Nanobody design against a DUF4404 family protein

The target is a DUF4404 family protein from an Anaerolineales bacterium, possibly a single domain of it: MDNKENQTQVHTLLRQLHHELRHVDQISDRDRELLNHLSQHLEAALAQAGQPDEPLSSRLEAAVAELTTTHATIVSLLNQISAALSNMGI

The starting nanobody (VHH) is: QVQLQESGGGLVEAGGSLRLSCLGSGLISSFNTAGWFRQAPGKEREFVASINLKGGTTNYADSVKGRFTISRDNAKNTVYLQMSSLKPEDTAVYYCAGRKQFQPYVWGQGTQVTVSS

Structure prediction before any mutation:
Amino acid sequence: MDNKENQTQVHTLLRQLHHELRHVDQISDRDRELLNHLSQHLEAALAQAGQPDEPLSSRLEAAVAELTTTHATIVSLLNQISAALSNMGI
Amino acid sequence: QVQLQESGGGLVEAGGSLRLSCLGSGLISSFNTAGWFRQAPGKEREFVASINLKGGTTNYADSVKGRFTISRDNAKNTVYLQMSSLKPEDTAVYYCAGRKQFQPYVWGQGTQVTVSS
Repeated sequence: MDNKENQTQVHTLLRQLHHELRHVDQISDRDRELLNHLSQHLEAALAQAGQPDEPLSSRLEAAVAELTTTHATIVSLLNQISAALSNMGI
Repeated sequence: QVQLQESGGGLVEAGGSLRLSCLGSGLISSFNTAGWFRQAPGKEREFVASINLKGGTTNYADSVKGRFTISRDNAKNTVYLQMSSLKPEDTAVYYCAGRKQFQPYVWGQGTQVTVSS
């Protein structure tokens, strides 16, 4: 029973995240790679039908615990993605 | 605002154990995430372990899984890193860190861990 509006919003936010990662100068190569891999994993998980075993918002928080970036736009996008996933109950 | 202070570092033989502590000047539970990072000379700071302070979920770097355990004690306002089966490559300065969701980390000043072979 996924919310189509929230799912569309997450896809839009992930595209925006990818765009920012291509254009930011003030992020380490390690954090850039980690965020790219995270984006790919979230997109794959969203393509699957049904309810995941563990909430995607919790998996997002666990996966990005390694990030040390302070880039404001990226932090804002991650917060918006987390909120959208929570609103979907995943 | 919250300041973090590590303790418990030292010299230990390979195969040995140490427990690191991270004490907050204010409530550590006000963070969403607490964790440990480490930095060896000439290397970038690397992630070691984290704990979600709301739900208790833990996350570990592959290099330390099965050997290190992160935990917390809210009554003592402290986060711990129990290190076992230590190896020379674990030698580093260990930093405690805490943050609200996706905000910049607040960092401790670090504690040296040296593992001799």

The site is mostly helical, running from target Leu60 to Glu66, through a loop from Leu67 to Thr70, and on to Leu78, Asn79 and Ser82. The nanobody meets it with CDR2, CDR3 and framework residues Phe37, Phe47 and Trp107. Numbering is sequential along each chain and follows no antibody scheme. All structures and binding outcomes here are computed predictions, not assay results. The starting design is the first lead, and mutations are always in the nanobody.

Step 1 changes Phe102 to Trp, Pro104 to Ile and Tyr105 to Lys, all in CDR3. Predicted engagement of the target wanes. In the current lead, Phe102 rests against target Leu60, Val64, Leu78, Asn79 and Ser82, Pro104 lies on target Thr70, and Tyr105 hydrogen-bonds to the backbone of target Ala65. The variant cannot be placed reliably, so its contacts are unknown, but Trp may be too large for the Phe102 patch.

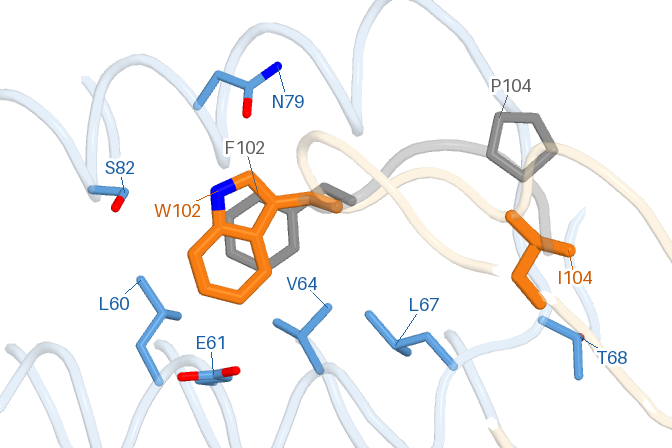
Phe102 to Trp and Pro104 to Ile near target Leu60, Val64 and Asn79, with old side chains gray, new ones orange and target residues blue. Each close-up shows one of several predicted models, with close polar atoms joined by dashes; the discussion ignores those that don't recur across predictions.

Step 2 combines Asn59 to Asp, Arg99 to Tyr and Tyr105 to Lys. The variant shows poorer predicted binding, and its position is uncertain. All three original residues hydrogen-bond to the target backbone: Asn59 (CDR2) at Ala62, Arg99 (CDR3) at Val64 and Leu67, and Tyr105 at Ala65. Tyr probably cannot stand in for the several donor groups of Arg.

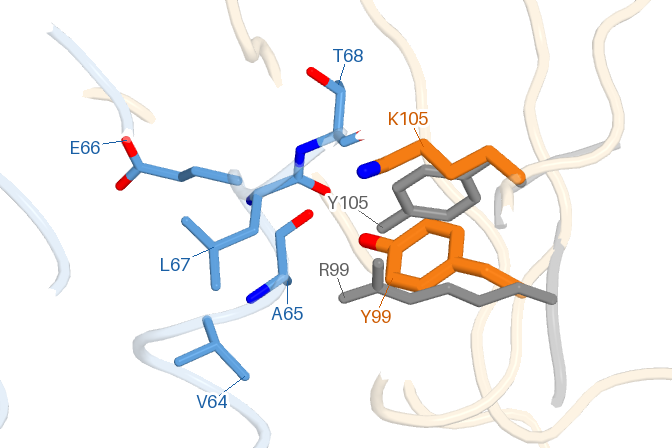
Tyr105 to Lys and Arg99 to Tyr, laid onto the lead's pose beside target Val64 to Thr68.

Step 3 makes Thr33 to Pro, Arg99 to Leu and Phe102 to Leu. Modeling suggests that these mutations loosen binding, and it yields no dependable complex. Thr33, in CDR1, only grazes target Ala65. The other two positions have more to lose, since Leu offers neither the hydrogen bonds of Arg99 nor the broad ring of Phe102.

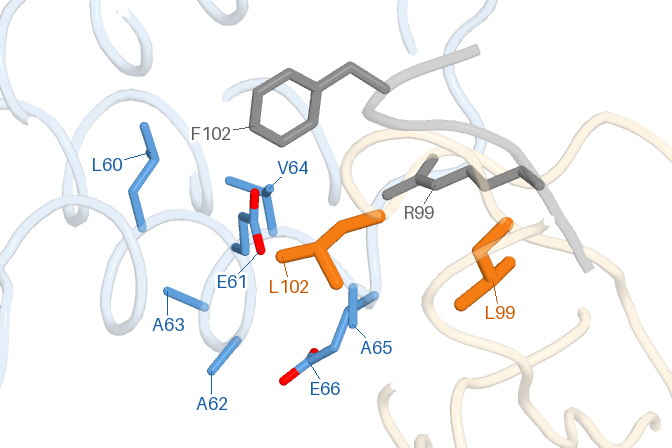
Phe102 to Leu and Arg99 to Leu, laid onto the lead's pose along target Leu60 to Glu66.

Step 4 pairs Phe102 to Leu with Pro104 to Leu and Tyr105 to Ile. The set is predicted to be unfavorable for binding, with the pose unresolved. Arg99 stays this time, but the ring over target Val64 and Leu78 goes, along with the proline beside target Thr70 and the hydroxyl at position 105. Their separate effects cannot be told apart.

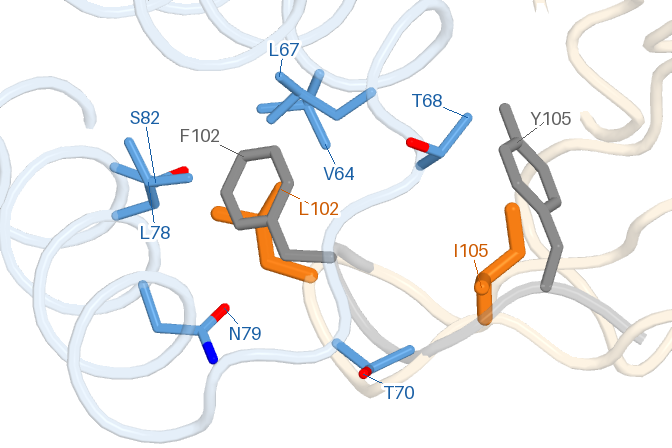
Phe102 to Leu and Tyr105 to Ile near target Val64, Leu67, Thr70 and Leu78.

Step 5 introduces Thr33 to Tyr, Asn52 to Tyr and Gln103 to Arg. Versus the current lead, the variant is expected to bind worse, and it finds no clear placement. Asn52, in CDR2, hydrogen-bonds to target Glu61, while Gln103 has no lasting contact. Two new rings may crowd the helix around target Glu61 and Ala65.

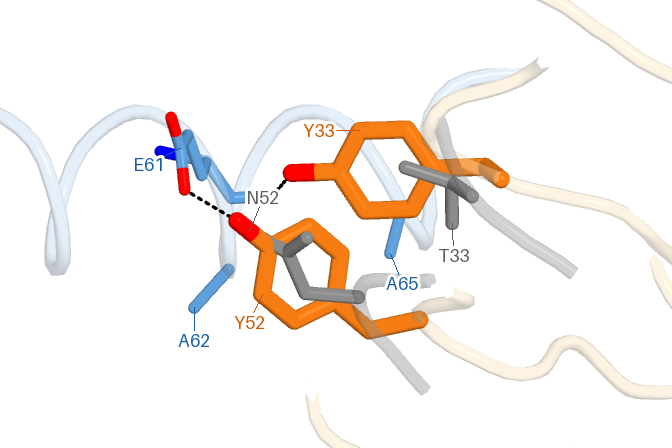
Thr33 to Tyr and Asn52 to Tyr beside target Glu61, Ala62 and Ala65.

Step 6 changes Asn59 to Glu, Arg99 to Met and Gln101 to Tyr. Modeled engagement weakens, leaving no trustworthy pose. Gln101 merely brushes target Glu61, Asn79 and Ser82 in the lead. Met is long and flexible like Arg but cannot donate its hydrogen bonds, and Glu59 would bring negative charge toward an already acidic helix.

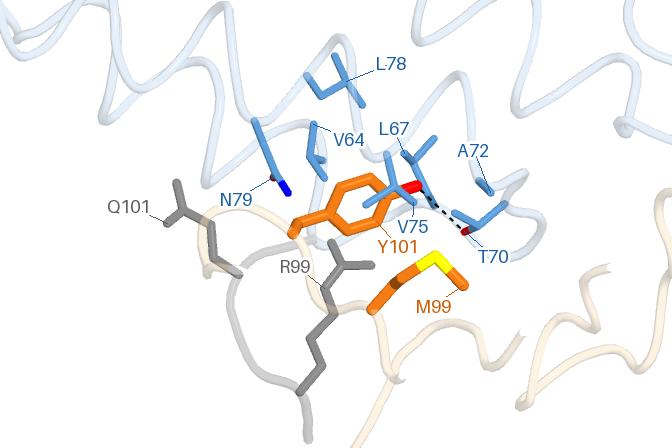
Gln101 to Tyr and Arg99 to Met near target Val64, Leu67, Val75 and Asn79.

Step 7 combines Asn59 to Leu, Pro104 to Ala and Tyr105 to Ile. The variant shows weaker computed binding, and the model cannot settle where it sits. The new side chains cannot hydrogen-bond to the backbone of target Ala62 or Ala65, and Ala offers target Thr70 less surface than Pro. Those losses may add up.

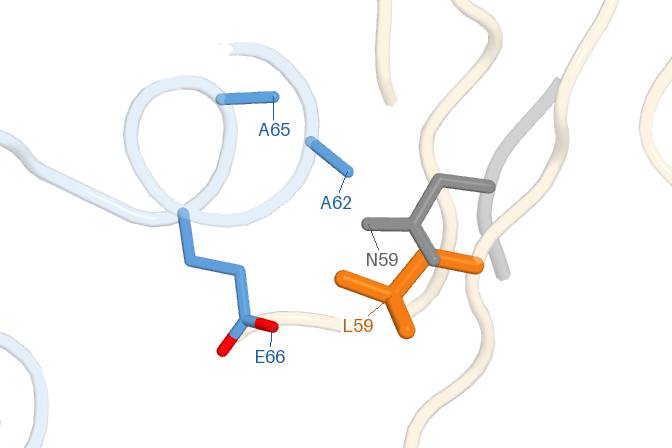
Asn59 to Leu beside target Ala62, Ala65 and Glu66.

Step 8 makes Ser50 to Val, Asn52 to Asp and Phe102 to Tyr. The prediction suggests looser binding, with no reliable geometry. Ser50, in CDR2, has only slight contact with target Ala65. Asp52 would set a negative charge against target Glu61 in place of a hydrogen-bond donor, and Tyr102 would add a hydroxyl to a largely nonpolar patch. Either could be costly.

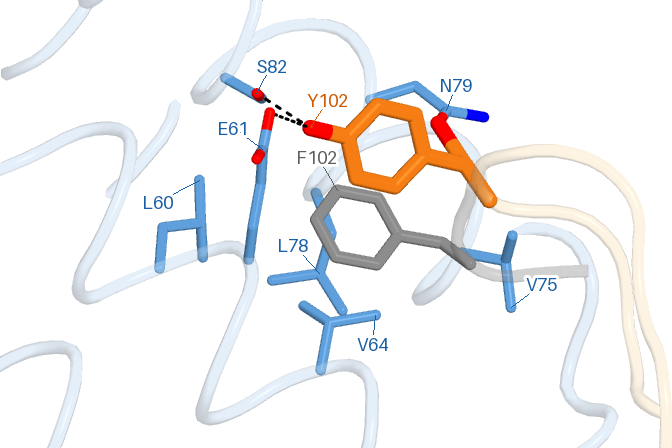
Phe102 to Tyr among target Leu60, Val64, Leu78 and Ser82.

Step 9 introduces Gly55 to Lys, Gln103 to Ala and Pro104 to Asn. The combination is predicted to be favorable for binding and becomes the current lead. Where Pro104 simply leaned on target Thr70, Asn104 hydrogen-bonds to its backbone. Lys55 and Ala103, at positions with no steady contact before, lightly touch target Ser58 and Thr70 respectively. Arg99 loses its bond to target Leu67. A polar side chain plausibly suits the loop's exposed backbone, though the three mutations share the credit.

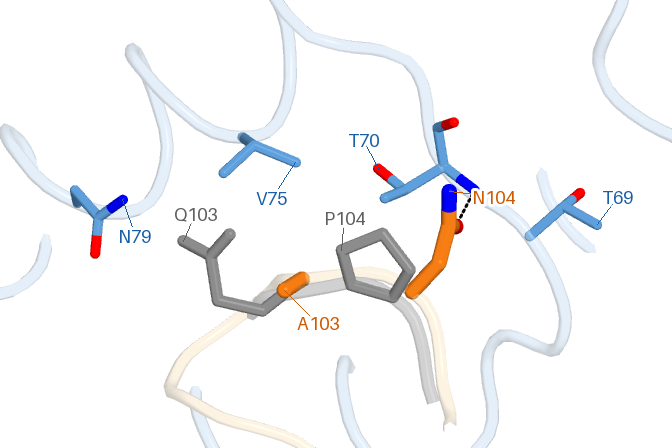
Pro104 to Asn and Gln103 to Ala near target Thr69, Thr70, Val75 and Asn79.

Step 10 changes Asn52 to Gly, Leu53 to Ile and Lys54 to Arg, all in CDR2. Versus the current lead, the variant is predicted to bind far worse and cannot be positioned with confidence. Only Asn52 of the three has a steady target contact, so losing its hydrogen bond to target Glu61 is the likeliest cause. Gly may also make the loop floppier.

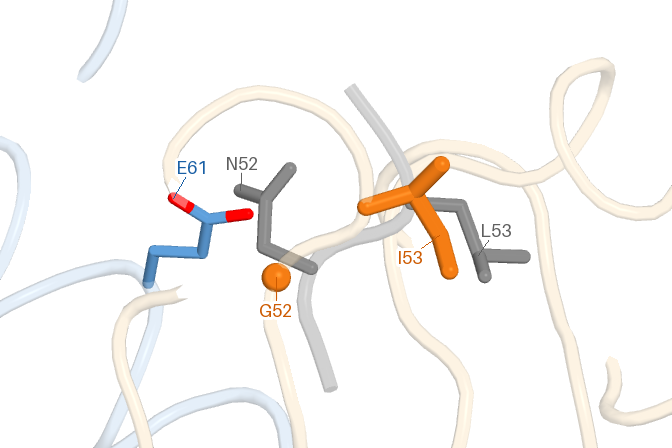
Asn52 to Gly and Leu53 to Ile, with target Glu61.

Step 11 combines Lys54 to Arg, Thr57 to Leu and Gln101 to Lys. Predicted engagement stays about the same, and the lead is kept. Gln101 by now hydrogen-bonds to target Glu61 and Ser82. Lys101 keeps the Ser82 bond and lies against Glu61 in a salt bridge, while the Phe102 backbone gains a bond to target Thr70. Leu57 skims target Ser58, and Arg54 makes no steady contact. Trading one polar link for another may gain little when water competes for both.

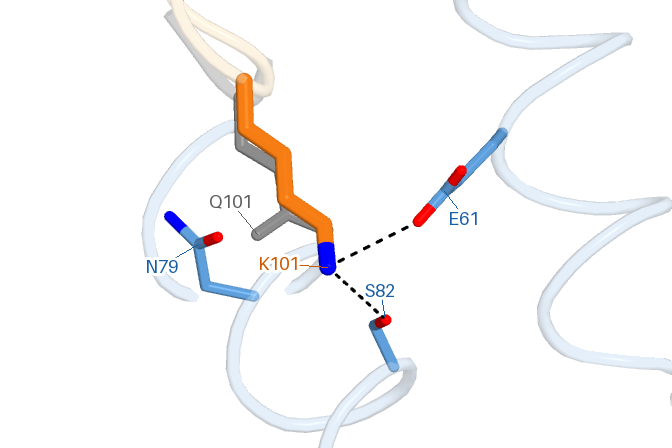
Gln101 to Lys with target Glu61, Asn79 and Ser82.

Step 12 makes Lys55 to Arg, Phe102 to Ile and Ala103 to Pro. The variant shows much poorer predicted binding, without a credible pose. Lys55 and Ala103 touch the target only faintly, whereas Phe102 covers its original patch plus target Glu61. Branched Ile probably cannot fill that space, and Pro may distort CDR3.

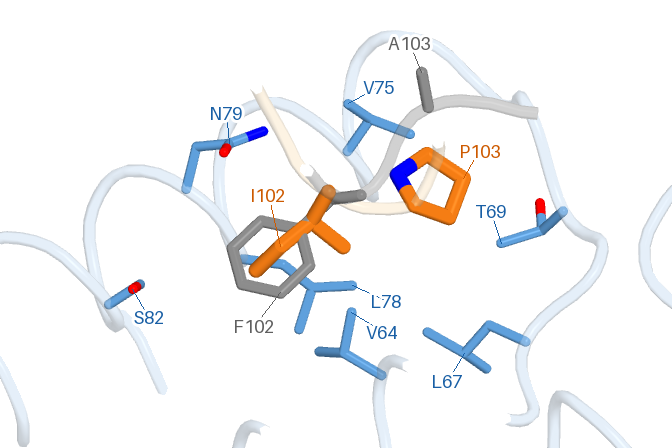
Phe102 to Ile and Ala103 to Pro near target Val64, Leu67, Leu78 and Asn79.

Step 13 introduces Thr33 to Leu, Lys54 to Arg and Tyr105 to Ile. The modeled complex suggests much tighter binding, and this variant becomes the current lead. Leu33 rests on target Glu61 and Ala65, where Thr hardly reached Ala65. Ile105 gives up the Tyr hydrogen bond and grazes target Leu67 to Thr70, while Arg54 still has no steady partner.

Neighboring contacts shift too. Phe37 reaches target Leu67, and Arg99 settles against target Ala65 and regains its Leu67 bond. Asn104 leaves the target Thr70 backbone to lie on Val75 and hydrogen-bond to Asn79. More nonpolar surface at 33 and less bulk at 105 may let the nanobody seat more closely. Ile105 also appeared in steps 4 and 7, so its value may depend on the surrounding mutations.

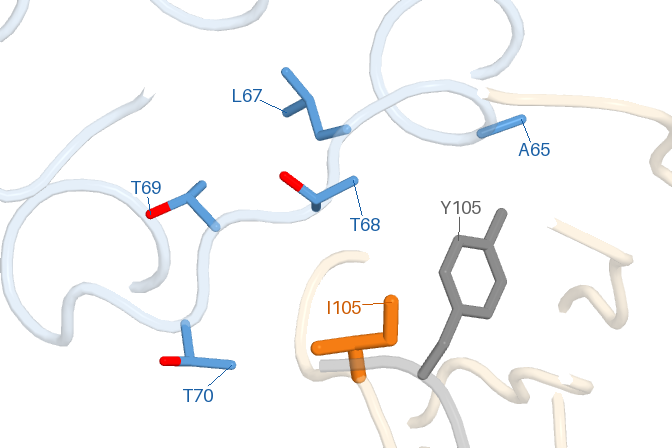
Tyr105 to Ile beside target Ala65 and Leu67 to Thr70.

Step 14 changes Leu33 to Thr, Ala103 to Gly and Ile105 to Tyr. The set is computed to be unfavorable for binding. Thr33 again scarcely meets target Ala65. In the lead, Ala103 contacts target Leu78 and bonds to target Asn79 through its backbone, but Gly only brushes target Thr70 and Val75. Tyr105, Asn59, Asn104 and the Phe102 backbone all gain hydrogen bonds, yet the contacts that Phe37 and Arg99 gained in step 13 vanish. Close fit seems to matter more here than added hydrogen bonds.

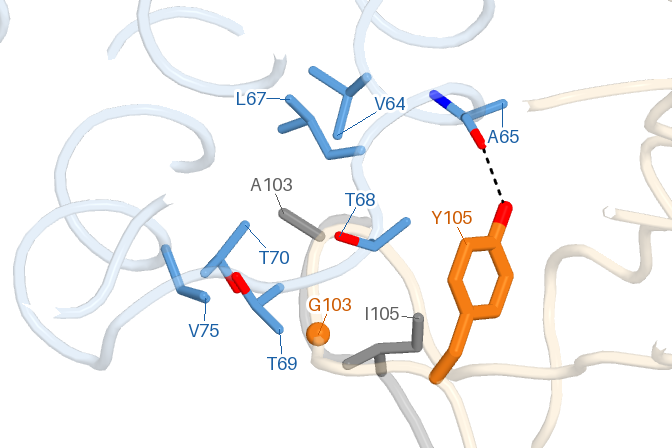
Ala103 to Gly and Ile105 to Tyr near target Ala65, Thr70 and Val75.

Step 15 combines Leu33 to Arg, Ser50 to Phe and Ala103 to Ser. Versus the current lead, the variant is expected to bind far worse, and its orientation is unclear. Leu33 and Ser50 both face target Ala65, where two larger side chains may not fit. Ser103 would also put a polar group beside target Leu78.

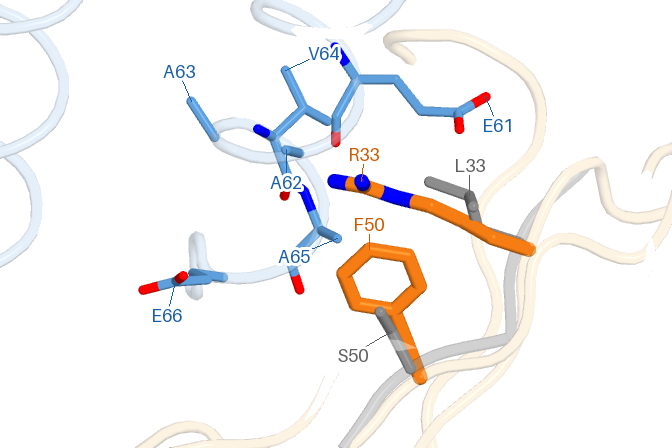
Leu33 to Arg and Ser50 to Phe, laid onto the lead's pose along target Glu61 to Glu66.

Step 16 makes Ser50 to Asp, Phe102 to Val and Ile105 to Val. Predicted engagement falls sharply, and no convincing complex emerges. Trimming the lightly engaged Ile105 looks mild. Val102, however, would leave much of the patch around target Val64 and Leu78 uncovered, and Asp50 would add negative charge near the acidic helix.

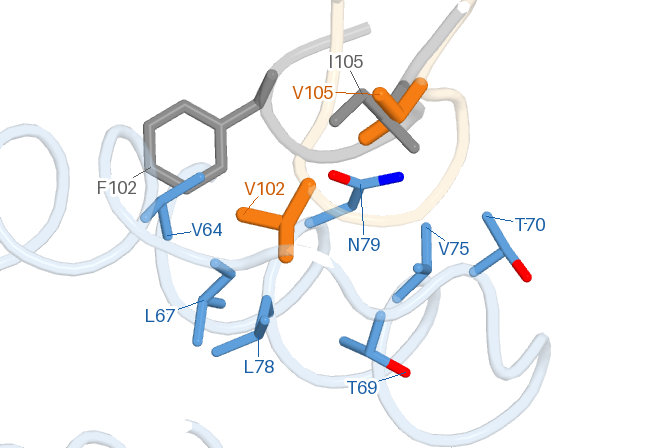
Phe102 to Val and Ile105 to Val, laid onto the lead's pose near target Val64, Thr70 and Leu78.

Step 17 introduces Arg99 to Ile, Phe102 to Leu and Asn104 to Leu. The variant shows far weaker predicted binding and has no dependable placement. These side chains cannot make the bonds from Arg99 to target Val64 and Leu67 or from Asn104 to target Asn79, and the Phe102 ring is gone. Hydrophobicity alone seems insufficient.

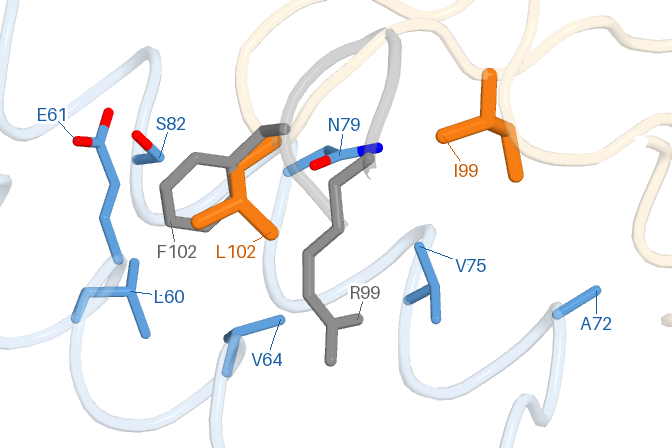
Phe102 to Leu and Arg99 to Ile near target Leu60, Glu61, Val64 and Asn79.

The best design overall comes from step 13 and carries Thr33 to Leu, Lys54 to Arg, Gly55 to Lys, Gln103 to Ala, Pro104 to Asn and Tyr105 to Ile. It is predicted to bind far better than the start, with moderate confidence in the modeled interface. Its sequence is: QVQLQESGGGLVEAGGSLRLSCLGSGLISSFNLAGWFRQAPGKEREFVASINLRKGTTNYADSVKGRFTISRDNAKNTVYLQMSSLKPEDTAVYYCAGRKQFANIVWGQGTQVTVSS

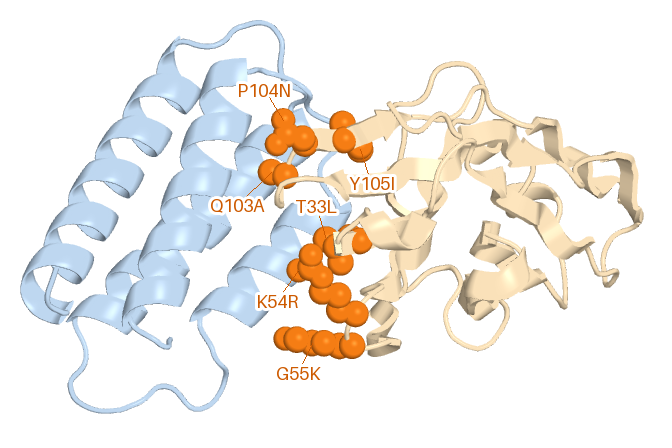
The whole final complex, with the target pale blue, the nanobody pale orange and side chains that differ from the start as orange spheres.

The predictions favor a binder that keeps Phe102 on the patch around target Leu60, Val64 and Leu78, Arg99 donating to the backbone of target Val64 and Leu67, and Asn52 donating to target Glu61. Every variant replacing one of these fares worse, although no mutation is tested alone. The framework aromatics Phe37, Phe47 and Trp107, never varied, cover target Ala65 to Thr68.

Around that core, the models prefer a medium nonpolar side chain at 33 against target Glu61 and Ala65, a small one at 103 beside target Leu78, an amide at 104 for target Asn79, and Ile at 105 when accompanied by Leu33. Positions 54 and 55 contribute little direct contact. The predictions argue against added bulk at 50, acidic residues facing the target's glutamate-bearing helix, and gaining hydrogen bonds at the expense of close packing.